The target was a DUF4252 domain-containing protein from Mucilaginibacter: MKKYLFFLPVMLLTSLSMYGQSTKFSDLVYFTSLTNSEVYDNLLQGNSFRQDYSTDVNGHEIEYFKSITGKPATEKIVVGNFTKLSDGAVLHTVNYTSTDPQHILNMIAQAKRFGLEMKFHGADEANNIYLLDNSFYRVSIYLRRDQTSGLVEIKQKEYLGIE

The starting design was a 90-residue minibinder: MSESQIQKVLQEYFELLGGLLHNPEGEKAESYMEEIKQVSKENGVSAEKVLALFDKYKDKYQKAIRDGDDDEKGRLWDQVLMEALEVIKQ

The predicted pose of the binder on its target:
């Protein structure tokens, strides 16, 4: 009987590391507050991602990061995307993909623990779709129905005078 | 204050309070605090109340970082942002 109690704490502490997931939802949220250079520094310190490439879209740099190994899965982070509002304010976007659908399920759970509320859960032909938000973030999660990959998109929200 | 002005100020505090809470004794901390003062003054927001948020949450946020407690870090960040928005809207 006592051996079952000892296993529970160990399983909880190691559950994300057992899946080989290199980043957490809260880290992705923090990245929405950082410049591309600051994200680069954070990811290289973590030693789980490398710079893959960058592109320039209308003078704005988009940075693509890829997990150092493809084992057990390939993970990618994209920063530098934004929505420019008519008044000149900028809303930042961070994207995360993984080829392991369990990483995406973990991100959904982490988003709820972060305090986001599920606003929509449905599906189309290709994806299970989860939309979550709070006052400051809108999160769209797409988990392919063929179980090959998924996407987490975190966007800062426009303040509309509500609340 | 207009909704667009609130949005612009909130985006500034995202960066400045985020930087302060992640590295409160770093080389950039004084410049972040000075930028908070300047942004606040330019927009009619109380810099004292905004800097008080940093003081209120600094120790808890740093503890969450040291403990690797990402759920608590997220909860604290949400609280900081909600309180900052309240200060902006006064």
């Amino acid at each position: 009987m006592k051996k079952y109690l000892f296993f529970l704490p160990v399983m909880l502490l190691t559950s994300l590391s057992m899946y080989g997931q290199s980043t957490k939802f809260s880290d992705l949220v923090y990245f929405t507050s950082l410049t591309n250079s600051e994200v680069y520094d954070n990811l290289l310190q973590g030693n789980s991602f490398r710079q893959d490439y960058s592109t320039d879209v209308n003078g704005h740099e988009i940075e693509y990061f890829k997990s150092i190994t493809g084992k057990p899965a390939t993970e990618k982070i994209v920063v530098g995307n934004f929505t420019k509002l008519s008044d000149g304010a900028v809303l930042h976007t961070v994207n995360y993909t993984s080829t392991d659908p369990q990483h995406i399920l973990n991100m959904i759970a982490q988003a709820k623990r972060f305090g986001l509320e599920m606003k929509f859960h449905g599906a189309d032909e290709a994806n299970n779709i989860y939309l979550l938000d709070n006052s400051f973030y809108r999160v769209s999660i797409y988990l392919r129905r063929d179980q090959t990959s998924g996407l987490v998109e975190i966007k800062q929200k426009e303040y509309l005078g509500i609340e | 204050m207009s909704e667009s002005q609130i949005q612009k100020v909130l985006q500034e505090y995202f960066e400045l309070l985020g930087g302060l809470l992640h590295n409160p004794e770093g080389e950039k901390a004084e410049s972040y605090m000075e930028e908070i003062k300047q942004v606040s003054k330019e927009n009619g927001v109380s810099a004292e109340k905004v800097l008080a948020l940093f003081d209120k949450y600094k120790d808890k946020y740093q503890k969450a970082i040291r403990d690797g407690d990402d759920d608590e870090k997220g909860r604290l960040w949400d609280q900081v942002l909600m309180e900052a928005l309240e200060v902006i809207k006064q």

The binder met the target with two helices. Helix 1 ran from the target's loops around Asp87 and Glu158 to Gly161, past Phe136 and Tyr137, to Tyr30. Helix 4 shared the aromatic patch at target Phe136 and Tyr137 and formed salt bridges with target Lys24, Asp27 and Arg113.

All structures and binding changes described here were computed, and none was confirmed by measurement. Each step mutated the template, meaning the best design up to that point.

## Step 1: Glu3Ser

The Glu3Ser mutant was predicted to bind about as well as the template, which stayed in place. Binder Glu3, at the start of helix 1, had rested against target Leu160 and Gly161, whereas serine only grazed Tyr159 and Leu160. Binder Asp70 also stopped packing against target Lys24. The longer side chain at position 3 apparently contributed little.

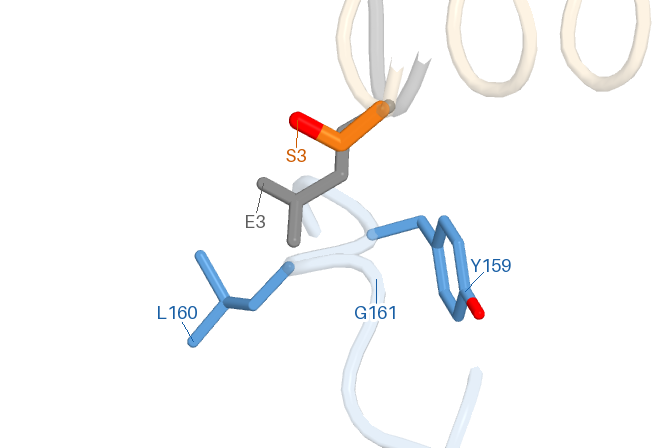
Glu3Ser beside target Tyr159, Leu160 and Gly161, with the old side chain gray, the new one orange and target residues blue. Only one of the repeated predictions is pictured each time, with dashes for its possible hydrogen bonds; only those that persist from model to model count as bonds in the text.

## Step 2: Glu3Arg + Asp70Leu

Once Glu3Arg + Asp70Leu was in the sequence, predicted affinity was lower, and the pair was dropped. It reversed the charge at position 3 and removed the helix 4 carboxylate that had paired with target Lys24. The complex could not be modelled reliably, and this step alone could not divide the cost between the mutations.

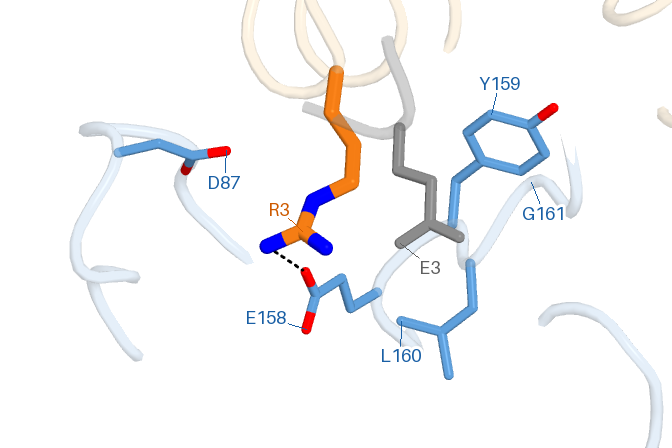
Glu3Arg with target Asp87 and Glu158 to Gly161.

## Step 3: Gln7Leu

With Gln7Leu, modelled binding got far worse, so the template stood. In helix 1, Gln7 had lain against target Glu158 and hydrogen-bonded to the backbone of Tyr159. The mutant's placement was uncertain, but a leucine side chain cannot make that bond and may have left a polar backbone group without a partner.

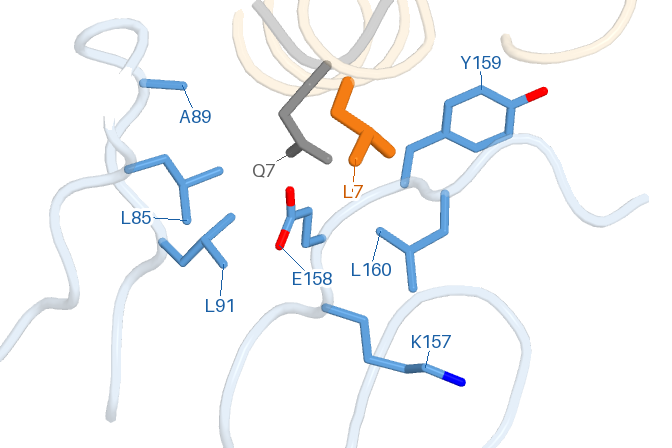
Gln7Leu, laid onto the template's pose, near target Leu91, Glu158 and Tyr159.

## Step 4: Asp70Leu

The Asp70Leu mutant was expected to bind less avidly than the template and was set aside. Leucine cannot replace the salt bridge to target Lys24, a plausible cause, although no dependable structure emerged. This mutation may therefore have accounted for the decline in step 2.

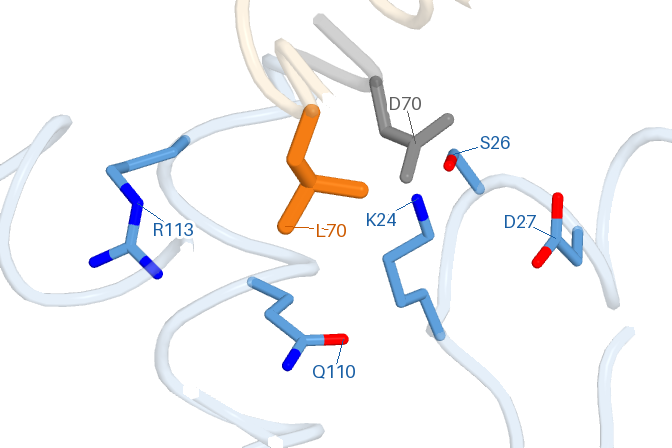
Asp70Leu with target Lys24, Ser26, Asp27 and Arg113.

## Step 5: Ile6Leu

With Ile6Leu in place, computed affinity was lower, and isoleucine stayed. This helix 1 residue had leaned on target Tyr159. Leucine is the same size but branches differently, so shape may have mattered against the ring. The model was too uncertain to show the new contacts.

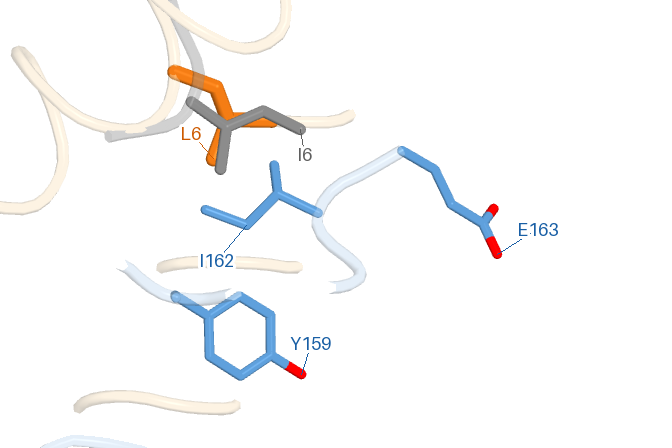
Ile6Leu near target Tyr159, Ile162 and Glu163.

## Step 6: Gly19Leu

When it came to Gly19Leu, predicted binding got far better, and the mutant became the template. Gly19 in helix 1 had made no consistent contact, whereas leucine reached target Leu34 and Glu38. It probably buried additional nonpolar surface, and it may also have steadied the helix, since glycine is a poor helix former. The gain came despite lost packing of binder Leu10, Phe14 and Asp70 against target Phe136, Gln156 and Lys24, respectively.

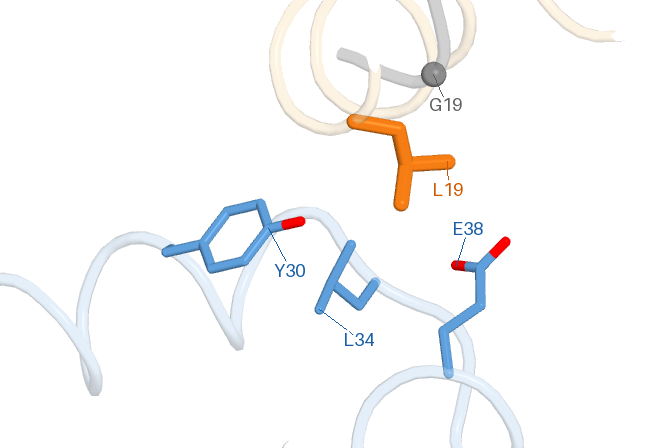
Gly19Leu with target Tyr30, Leu34 and Glu38.

## Step 7: His22Lys

The His22Lys mutant was predicted to bind far less avidly than the template and was discarded. Like histidine, lysine at this helix 1 position lay against target Tyr30, and it added a hydrogen bond to Asn42. Binder Ser4 gained a hydrogen bond to target Asp87, and binder Leu10 returned to target Phe136. These gains did not explain the result, though histidine's flat ring may have suited the tyrosine better.

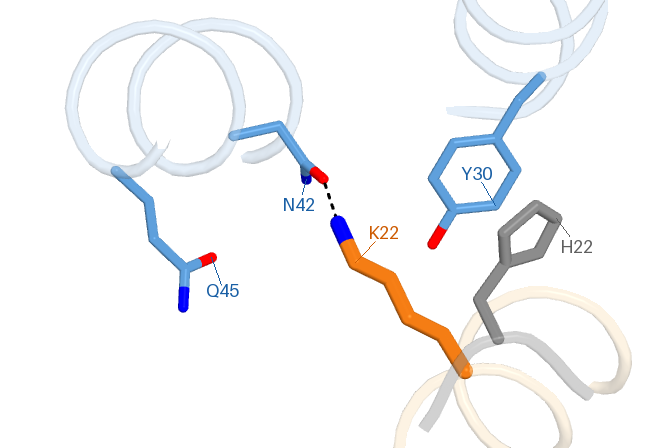
His22Lys with target Tyr30, Asn42 and Gln45.

## Step 8: Glu15Pro

Once Glu15Pro was introduced, expected affinity was far lower, and the template was retained. Glu15 had touched target Glu38 despite their like charges, while proline only brushed Ser33. The packing lost in step 6 returned, but binder Gln11 lost its hydrogen bonds to target Gln156 and the Val90 backbone, and binder Phe14 left target Phe136. Proline lacks a backbone amide hydrogen and probably distorted helix 1, outweighing any relief from repulsion.

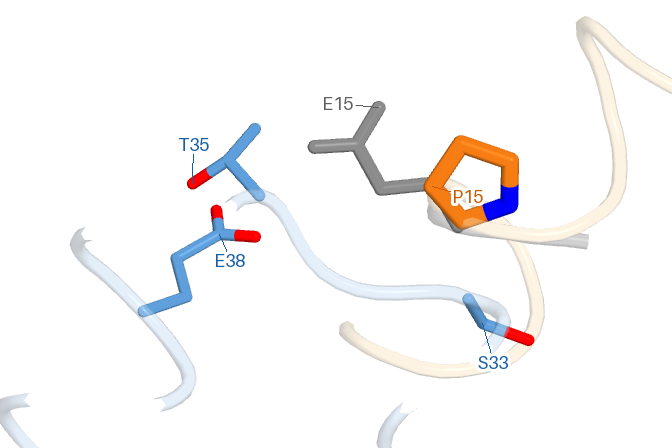
Glu15Pro with target Ser33, Thr35 and Glu38.

## Step 9: Glu3Met + Gly18Tyr

For Glu3Met + Gly18Tyr, computed binding got far worse, and neither was kept. Methionine held the contact with target Leu160 and added Tyr159. Gly18, further along helix 1, had only skimmed target Tyr30, whereas tyrosine pressed against Tyr30 and Leu34. Binder Tyr61 and Lys73 also reached target Tyr30, and binder Gln7 met target Leu91, but binder Asp70 lost a hydrogen bond to target Ser26.

More contact thus did not mean a better design. Because position 3 had tolerated serine, crowding at position 18 seemed the likelier cause, but neither mutation was tested alone.

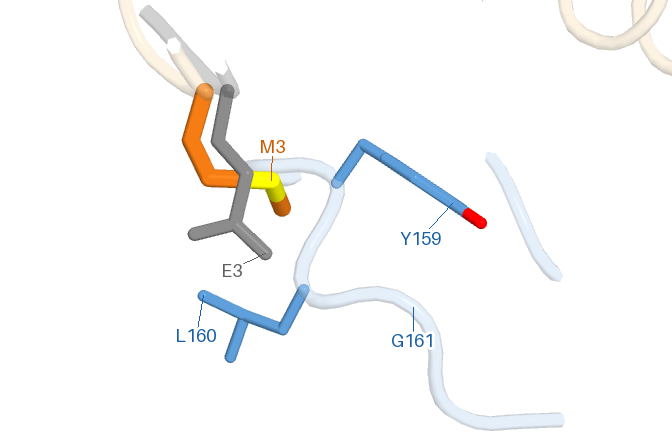
Glu3Met with target Tyr159, Leu160 and Gly161.

## Step 10: Gly74Ile

The Gly74Ile mutant was expected to bind far less avidly than the template, so glycine remained. In helix 4, Gly74 had made only glancing contact with target Phe114. No reliable arrangement was found for the mutant, but there may have been too little room for a branched side chain.

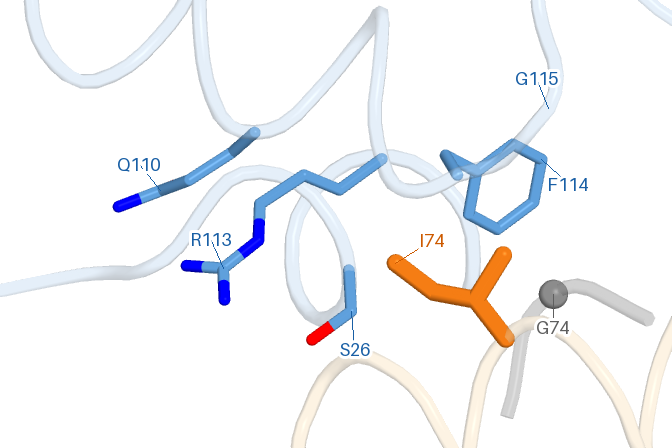
Gly74Ile with target Ser26, Gln110, Arg113 and Phe114.

## Step 11: Ile65Lys

With Ile65Lys in the sequence, predicted affinity was far lower, and the mutation was dropped. Neither residue at this helix 3 position consistently touched the target, yet binder Leu19 lost its contact with target Glu38. That hardly explained so large an effect. The charge may have disturbed the binder's own hydrophobic packing.

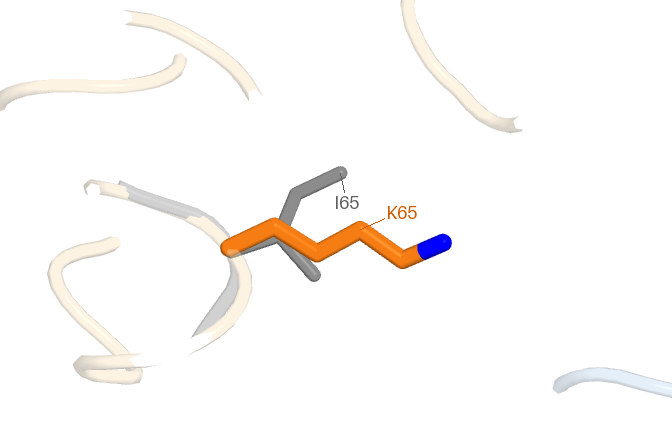
Ile65Lys, with the old binder laid onto the new pose and no target residue near enough to draw.

## Step 12: Glu15Arg

As for Glu15Arg, modelled binding got far better, and this mutant became the template. Arginine kept the packing against target Glu38 and replaced a like-charge encounter with a salt bridge. Proline had also removed the negative charge, but arginine offered attraction and suits a helix, which probably explained their opposite outcomes.

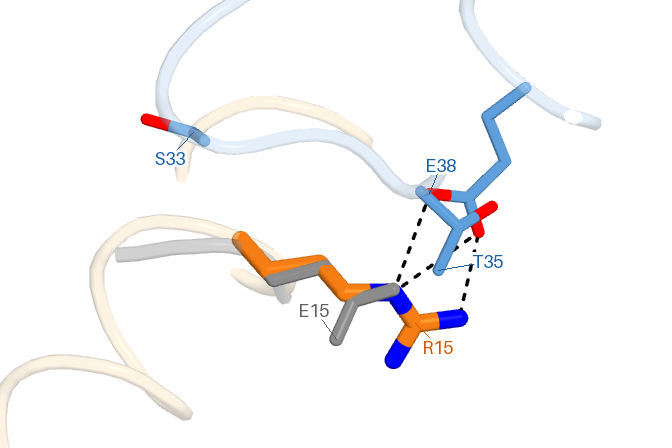
Glu15Arg with target Ser33, Thr35 and Glu38.

## Step 13: Phe14Met + Leu81Gln

The Phe14Met + Leu81Gln mutant was predicted to bind more avidly than the template and replaced it. Phe14 in helix 1 had sat against target Phe136 and Tyr137, whereas methionine merely brushed Ser33. In helix 4, Gln81 kept leucine's contact with target Phe136 and added packing and a hydrogen bond to Tyr137. An amide can partner a tyrosine hydroxyl, which may have helped, but neither mutation could be credited separately.

Elsewhere, binder Leu10 regained target Phe136, and binder Asp71 formed a salt bridge with target Arg113. Binder Asp70 traded its salt bridge with target Lys24 for packing. Binder Lys73 lost a hydrogen bond to target Ser26, and binder Trp77 lost packing against target Tyr137.

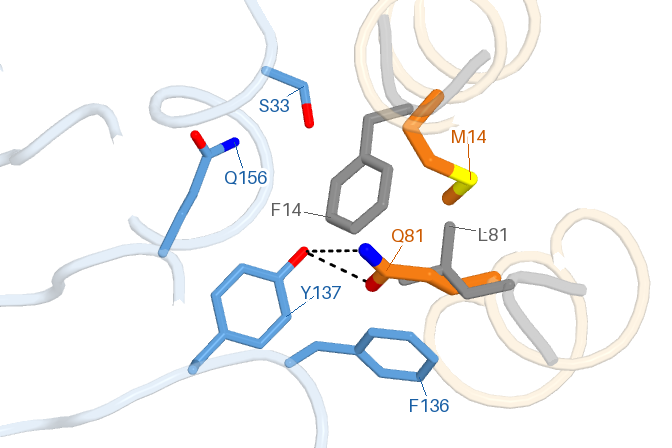
Phe14Met + Leu81Gln with target Ser33, Phe136, Tyr137 and Gln156.

## Step 14: Lys73Gln

Once Lys73Gln was present, computed affinity was essentially unchanged, and the template stood. This helix 4 position exchanged a salt bridge with target Asp27 for a hydrogen bond to Lys24, while binder Lys8 lost contact with target Ala89. The new polar interaction may have roughly compensated for the old.

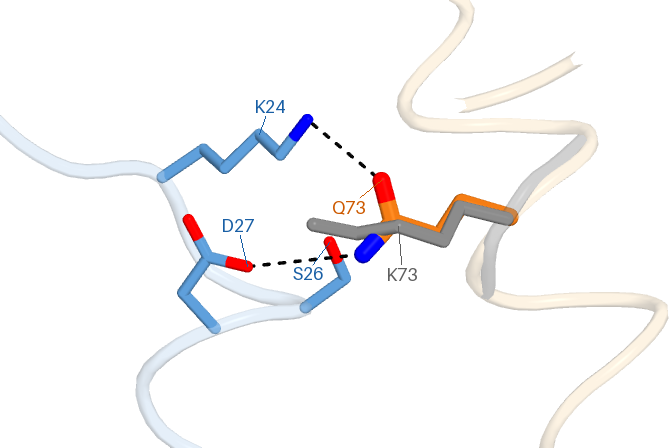
Lys73Gln with target Lys24, Ser26 and Asp27.

## Step 15: Leu19Asp

With Leu19Asp, predicted binding got worse, and leucine was kept. Aspartate hydrogen-bonded to target Tyr30 but gave up the packing against Leu34 and Glu38 and brought a negative charge close to the latter. Together with step 6, this suggested that the position favored nonpolar bulk.

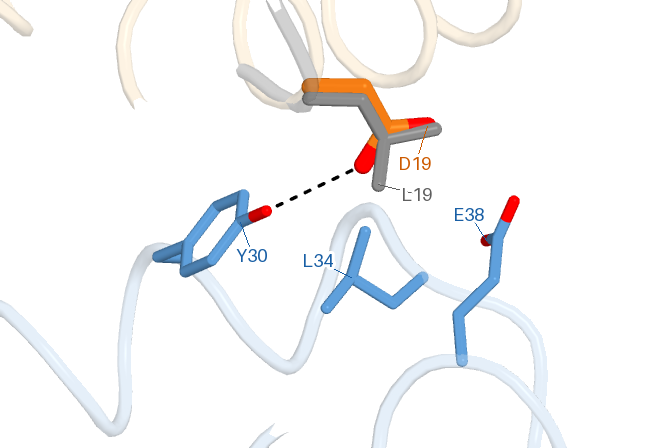
Leu19Asp with target Tyr30, Leu34 and Glu38.

## The best design and what the target favored

The best design carried Phe14Met + Glu15Arg + Gly19Leu + Leu81Gln, had a confidently modelled interface and was predicted to bind far better than the start: MSESQIQKVLQEYMRLLGLLLHNPEGEKAESYMEEIKQVSKENGVSAEKVLALFDKYKDKYQKAIRDGDDDEKGRLWDQVQMEALEVIKQ

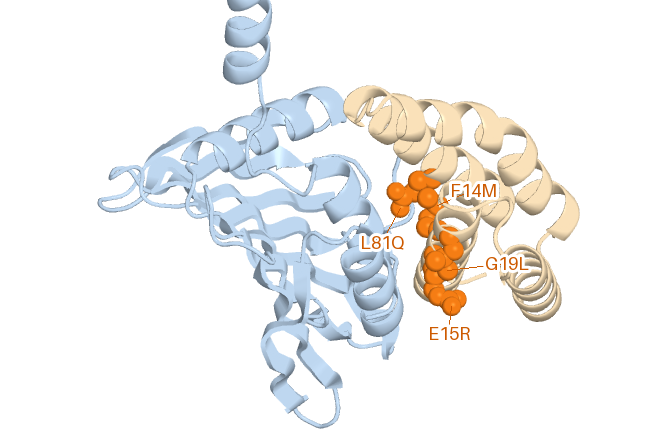
The final complex, with the target pale blue, the binder pale orange and side chains that differ from the start as orange spheres.

The predictions most clearly favored a helix 1 that complemented target Leu34 and Glu38, with a hydrophobic side chain at binder position 19 and a positive one at 15. They also favored keeping Ile6 against target Tyr159, the Gln7 amide at that residue's backbone, and the His22 ring against target Tyr30. Binder Gln81, which hydrogen-bonded to target Tyr137, was favored together with Met14.

In helix 4, aspartate was preferred to leucine at position 70, near target Lys24. Binder Trp77, Met82 and Leu85 covered the target's aromatic residues, and Gln11 in helix 1 supplied hydrogen bonds, though none of these was varied. Binder positions 3 and 73 tolerated the neutral polar replacements tried.

The predictions argued against acidic side chains near target Glu38, proline within helix 1, and lysine in place of binder Ile65, even though it lay outside the interface. They also disfavored bulk at binder Gly74 and, less certainly, at Gly18.